Q: The target is baculoviral IAP repeat-containing protein 5.1-like from Cypriniformes, possibly just one domain of it, and the binder is a nanobody.

Target sequence: MSNAEVIASRLLTFNQMYSYEKRLQTFSEWPFREDCQCTPELMAKAGFVHCPSENEPDVACCFYCLRELEGWEPEDNPWSEHAKRSPNCAFLHMKKTFDKLTAIEYFQLEQERLRIYIKKMGHRKIAFFRDEVETTSKNLRALI

Starting nanobody, numbered sequentially rather than by an antibody scheme: EVQLVESGGGLVQAGGSLRLSCVASGITSLDRALAWYRQPPGNERDWVATIHKTKANYADSVKGRFTVSRDNAKNTLYLQMNSLEPEDTATYYCWDFKSKIWGQGTLVTVSS

Predicted structure:
């Protein structure tokens, strides 16, 4: 699945990740449990879902801003790492818990989440296209 | 260059024990997080255990049966597997979180 296709799939499936319990459930194979700061509970509290790949078992992704972080160490604080890497993520700035949002507040969050996802999908497709053009140019030059 | 080399796998009868080794080279200290993962045939890699300093964490499916340890003098990570069951059949991998290097894996087959 291409990077843009992954983001599109997440657009459809991550709306349920406003629930802390749903995020926590994704960390069943998370390798840090005790005697560390990056526990499943604190990862989920910081907005992360566990998104492992074949070769990268500790990839975590914010359900809201799609920031992917990896290379976790036991002493890493998930909230602080998220805020450092994505300081403008609206999830980090929510003043209320999800269950206390009005319908208008929820709709506004979903509008911004959709905008973020579409923007990232667009950037990934543009980057892919640029790589294809460069490859084609190299192959064409080798023929002439 | 960091390399991890697993060994100690083999065929064992259910109820038996096996000790896996992971020799690390290119690492100056094992004072870092290291883990064991396993990949059952036809499945994705599953987390087994993590060790950092003197503390170890285990997946629920192996708690009480598996023990991870390390020997800093030999730059070696161990996985002691007891009370093995056929469901433990998998290729076992060593993983270093800092360098993001997998080992080549060692196959463990548990027969009934």
């Amino acid at each position: 699945m291409s990077n843009a296709e992954v983001i599109a799939s997440r657009l459809l499936t991550f709306n349920q990740m406003y629930s802390y319990e749903k995020r926590l459930q994704t960390f069943s194979e998370w390798p840090f449990r005790e005697d560390c700061q990056c526990t499943p509970e604190l990862m989920a509290k910081a907005g992360f879902v566990h998104c492992p790949s074949e070769n990268e078992p500790d990839v975590a992704c914010c359900f809201y801003c799609l920031r992917e972080l990896e290379g976790w160490e036991p002493e890493d604080n998930p909230w602080s790492e998220h805020a450092k890497r994505s300081p403008n993520c609206a999830f980090l700035h929510m003043k209320k818990t999800f269950d206390k949002l009005t319908a208008i507040e929820y709709f506004q969050l979903e509008q911004e989440r959709l905008r973020i996802y579409i923007k990232k999908m667009g950037h990934r497709k543009i980057a892919f296209f640029r790589d294809e053009v460069e490859t084609t140019s190299k192959n064409l030059r080798a023929l002439i | 260059e960091v390399q991890l080399v697993e060994s100690g796998g083999g065929l064992v009868q259910a109820g038996g024990s096996l000790r896996l080794s992971c020799v690390a080279s290119g690492i100056t200290s094992l004072d870092r997080a290291l883990a064991w993962y396993r990949q059952p045939p036809g499945n994705e890699r599953d987390w087994v255990a993590t060790i950092h300093k003197t503390k170890a964490n285990y997946a629920d499916s192996v708690k009480g049966r598996f023990t991870v340890s390390r020997d800093n003098a030999k730059n070696t990570l161990y996985l002691q597997m007891n009370s093995l069951e056929p469901e433990d059949t998998a290729t076992y991998y060593c993983w270093d979180f800092k360098s993001k290097i997998w080992g080549q894996g060692t196959l463990v087959t548990v027969s009934s």

Where is the site?

A: It spans three target loop segments, E29 to C36, N55 to D58 and E70 to E75, which mix acidic residues with prolines and aromatic rings. All structures and binding outcomes here are computer predictions, not measurements.

Q: What happens when the binder takes T50V in CDR2 and W95V in CDR3?

A: The mutant is predicted to bind far more weakly. T50 hydrogen-bonds to the backbone of target P31 and touches F32, while W95 rests against target P57. Valine lacks both threonine's hydroxyl and tryptophan's broad ring. Either loss could matter, and no reliable pose emerges to separate them.

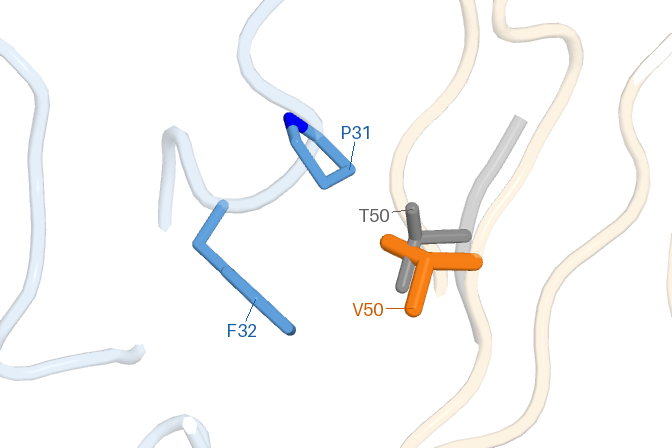
T50V beside target P31 and F32, with the old side chain gray, the new one orange and target residues blue. Each close-up shows one of several predicted models, with close polar atoms joined by dashes; only those that persist from model to model count as bonds in the text.

Q: How about D31T in CDR1 with H52Y in CDR2?

A: Predicted binding is stronger, making this the best design so far. Binder position 31 has no consistent target contact before or after, and Y52 lies against target P74 just as histidine does. A larger ring may cover the proline better, and dropping an aspartate may suit an acidic target, but the contacts do not explain the gain.

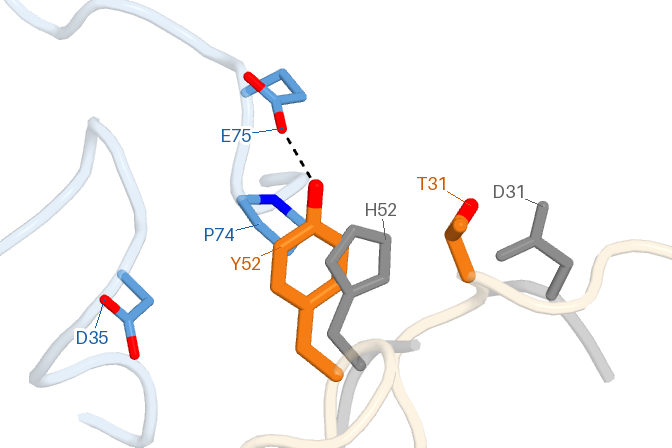
H52Y and D31T, with target D35, P74 and E75.

Q: And T50I with N57S, both in CDR2?

A: This pair is predicted to be severely damaging. Isoleucine cannot form T50's hydrogen bond to target P31, and serine may be too short to replace the binder's N57, which bonds to the backbone of target R33 and E34. The mutant's placement is uncertain, so both explanations are inferences.

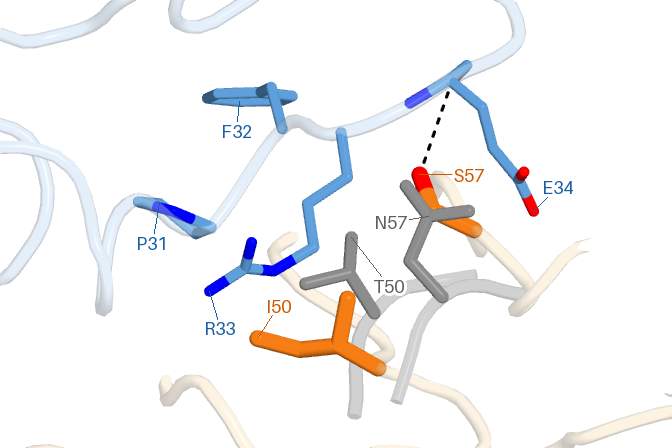
N57S and T50I, with target P31, F32, R33 and E34.

Q: What do Y52D and N57G do?

A: They give much weaker predicted binding, with no dependable pose. Aspartate replaces the ring on target P74 with a negative charge near acidic residues, while glycine removes the side chain that meets target R33 and E34. Either could loosen CDR2's hold.

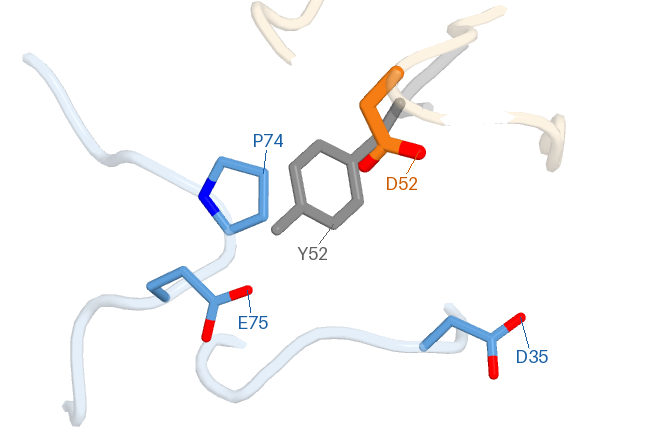
Y52D laid onto the earlier design's pose, with target D35, P74 and E75.

Q: What about K100R alone, in CDR3?

A: The swap is predicted to be advantageous and joins the best design so far. Lysine forms a salt bridge with target E70; arginine still touches E70 but pairs with D58. Its longer reach and broad charged tip probably suit this acidic cluster. Elsewhere, binder Y52 gains contact with target C36, and binder F97 loses contact with D58.

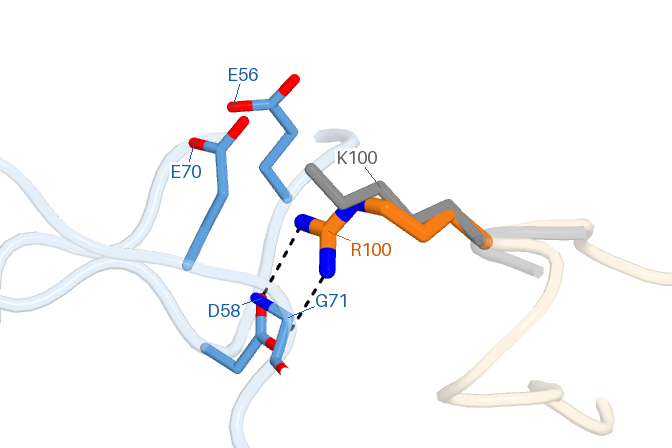
K100R among target E56, D58, E70 and G71.

Q: How does CDR2 respond to T50W with Y52F?

A: The mutant is predicted to bind much more weakly and has no trustworthy pose. Tryptophan puts considerable bulk where T50 bonds to target P31. Phenylalanine keeps a ring that could meet target P74, but lacks the hydroxyl that likely makes Y52's current hydrogen bond to the target's D35 backbone.

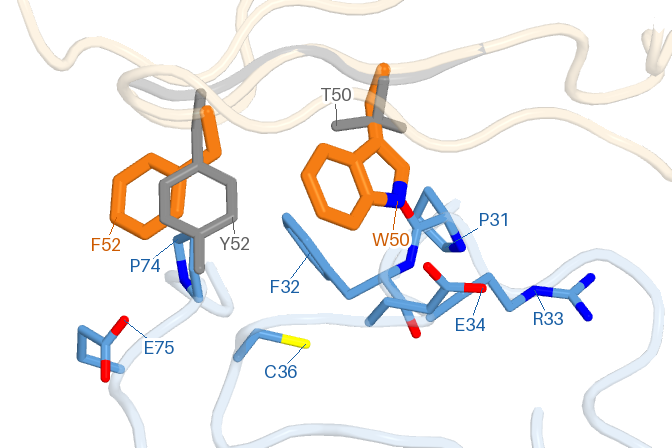
Y52F and T50W laid onto the earlier design's pose, with target P31 to E34, C36, P74 and E75.

Q: What comes of K53E and N57W in the same loop?

A: Together they are predicted to bind more tightly, and both enter the best design so far. Binder position 53 makes no lasting contact either way. Where asparagine touches target R33 and bonds to the R33 and E34 backbone, W57 spreads across F32, R33, E34 and C36, keeping the E34 bond. That wider coverage plausibly helps, though neither swap is tested alone. Binder Y52 also trades its D35 bond and C36 contact for target E75, while binder K55 gains a bond to the D35 backbone.

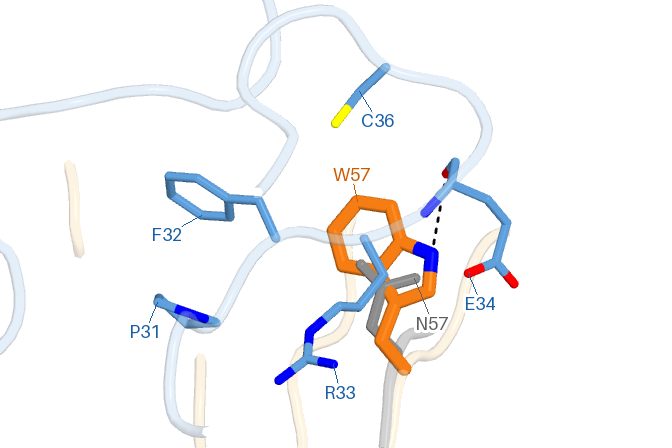
N57W with target P31, F32, R33, E34 and C36.

Q: What if Y52F is paired with K98N in CDR3?

A: Predicted binding is far weaker. F52 still lies against target P74 and E75 but loses tyrosine's hydrogen bond to E75. N98 gives up lysine's salt bridge with target E73, although binder R32 picks up that partner. Both polar losses are candidates for the decline.

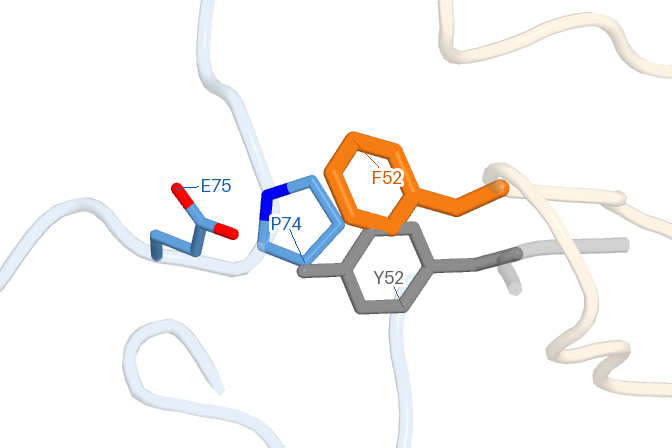
Y52F beside target P74 and E75.

Q: And A33F in CDR1 with Y52S?

A: The combination is predicted to be highly damaging. Binder A33 and Y52 both touch target P74 beforehand. In the mutant the pose shifts: F33 meets target P31, F32, P57 and D58, while S52 makes no consistent contact. Binder K55 and W57 also lose their bonds to the target backbone. The new contacts apparently cannot make up for the disrupted CDR2 fit.

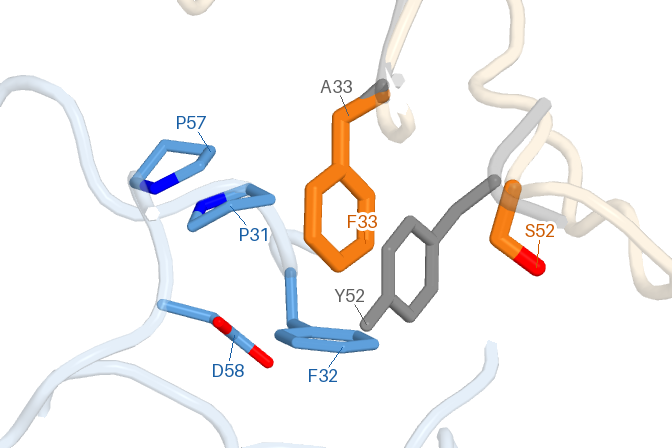
A33F and Y52S, with the old binder laid onto the new pose, near target P31, F32, P57 and D58.

Q: How does R100L fare?

A: With this single swap, the nanobody is predicted to bind far more weakly, and its pose becomes uncertain. In the best design so far, R100 forms salt bridges with target E56 and D58 and leans on E70. Leucine offers these carboxylates neither charge nor hydrogen bonds, which probably explains the loss.

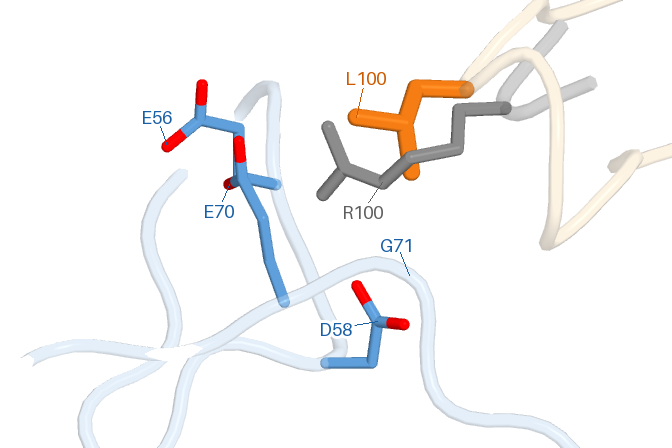
R100L with target E56, D58, E70 and G71.

Q: What about K55I in CDR2 with F97Y in CDR3?

A: The result is much weaker predicted binding. K55 lies along target D35 and bonds to its backbone, whereas isoleucine only grazes E34 and D35. Y97 keeps phenylalanine's contacts with target P31 and F32. The lysine is the more visible loss, but this pair cannot show which swap is responsible.

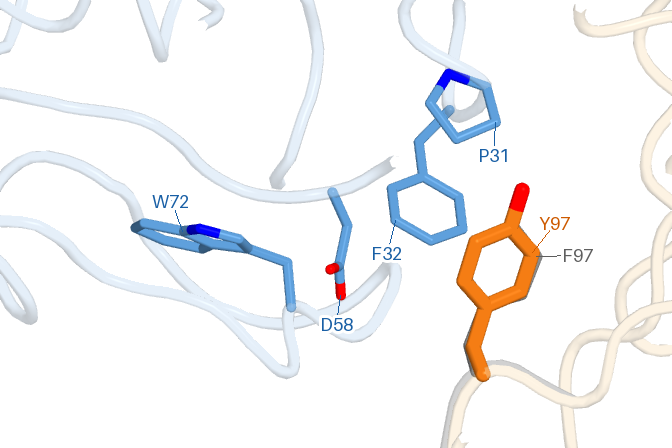
F97Y with target P31, F32, D58 and W72.

Q: And F97Y by itself?

A: It is predicted to be strongly damaging even alone. The ring still meets target P31 and F32 and now reaches D58. However, binder Y52 loses its bond to target E75, and binder W47 and W57 lose touch with E29 and E34, respectively. The added hydroxyl may fit poorly in this largely nonpolar spot and nudge the interface.

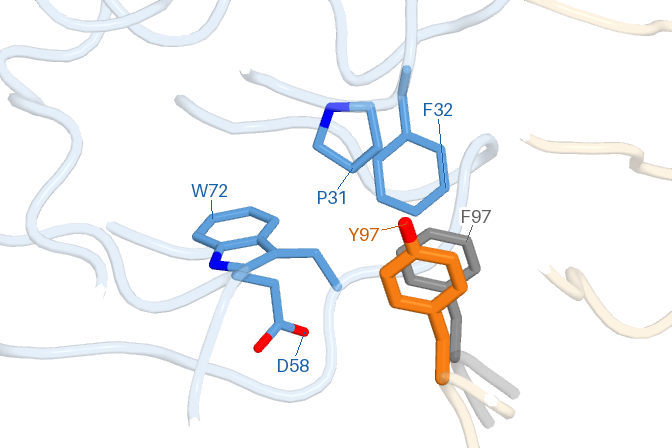
The lone swap F97Y, with target P31, F32, D58 and W72.

Q: What follows from T50I with F97E?

A: Predicted binding is far weaker, with no reliable placement. Isoleucine removes the hydroxyl available to target P31's backbone. Glutamate replaces the ring against target P31 and F32 with a negative charge near D58. Both look like poor chemical matches.

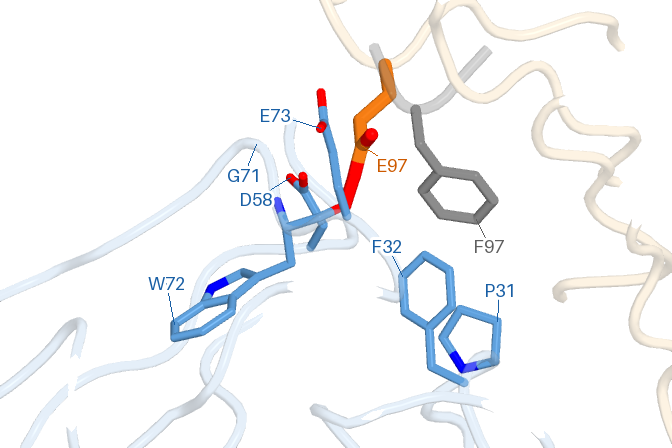
F97E with target P31, F32, D58, G71, W72 and E73.

Q: How about W95Q and R100Y, both in CDR3?

A: This mutant is predicted to bind much more weakly and finds no convincing pose. Glutamine gives up the aromatic face against target P57, and tyrosine cannot replace arginine's salt bridges with E56 and D58. Given R100L, the lost charge may be enough.

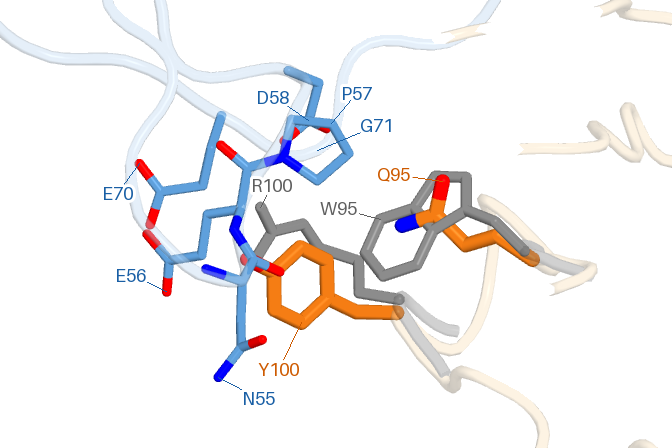
R100Y and W95Q laid onto the earlier design's pose, with target N55 to D58, E70 and G71.

Q: What do W57E and W95L do?

A: They are predicted to be very damaging. Binder E57 bonds to the backbone of target R33 and E34 but lacks tryptophan's contacts with F32 and C36. L95 still touches target P57, with a smaller side chain, and binder Y52 loses its hold on E75. Reduced coverage and extra negative charge may both contribute.

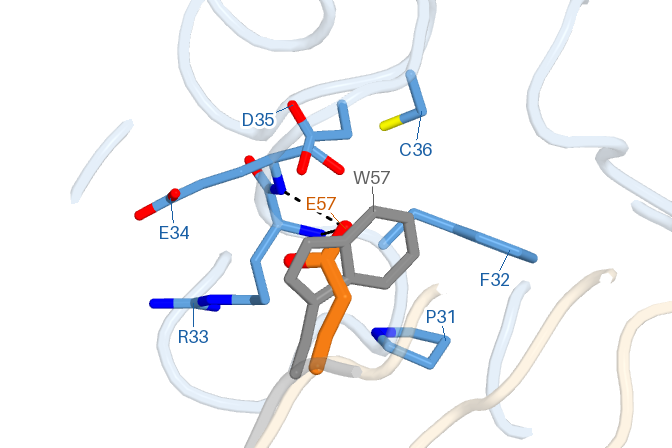
W57E with target P31 through C36.

Q: Which design is best overall?

A: The one carrying D31T, H52Y, K53E, N57W and K100R. It is predicted to bind far more tightly than the start, with a confidently modelled interface.

Its sequence: EVQLVESGGGLVQAGGSLRLSCVASGITSLTRALAWYRQPPGNERDWVATIYETKAWYADSVKGRFTVSRDNAKNTLYLQMNSLEPEDTATYYCWDFKSRIWGQGTLVTVSS

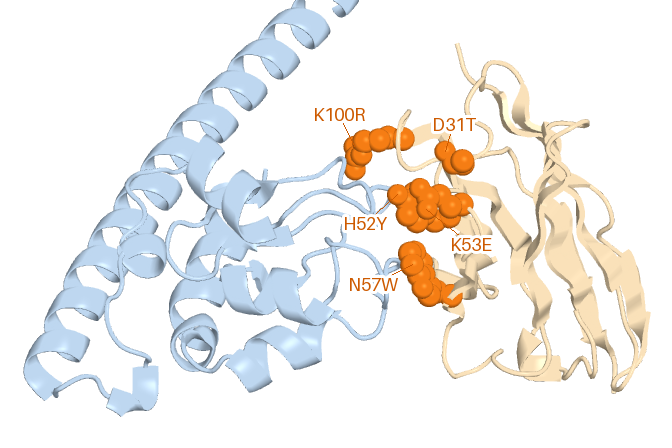
The final complex, with the target pale blue, the binder pale orange and side chains that differ from the start as orange spheres.

Q: What does this target want from a binder?

A: The predictions favor aromatic side chains against its prolines and loop surfaces: binder Y52 on P74, W57 across F32 to C36, F97 on P31 and F32, and W95 on P57, supported by framework Y37, W47 and W102. They also favor positive partners for its acidic residues, especially binder R100 at E56 and D58, and possibly K98 at E73. Binder T50 and K55 supply hydrogen bonds to the target backbone, and Y52 adds one to E75.

The clearest things to avoid, each shown by a single swap, are leucine at binder position 100 and a hydroxyl on the ring at 97. Replacing T50, enlarging A33, removing Y52's hydroxyl or ring, and shrinking positions 57 or 95 also look unfavorable, though that evidence comes only from paired swaps.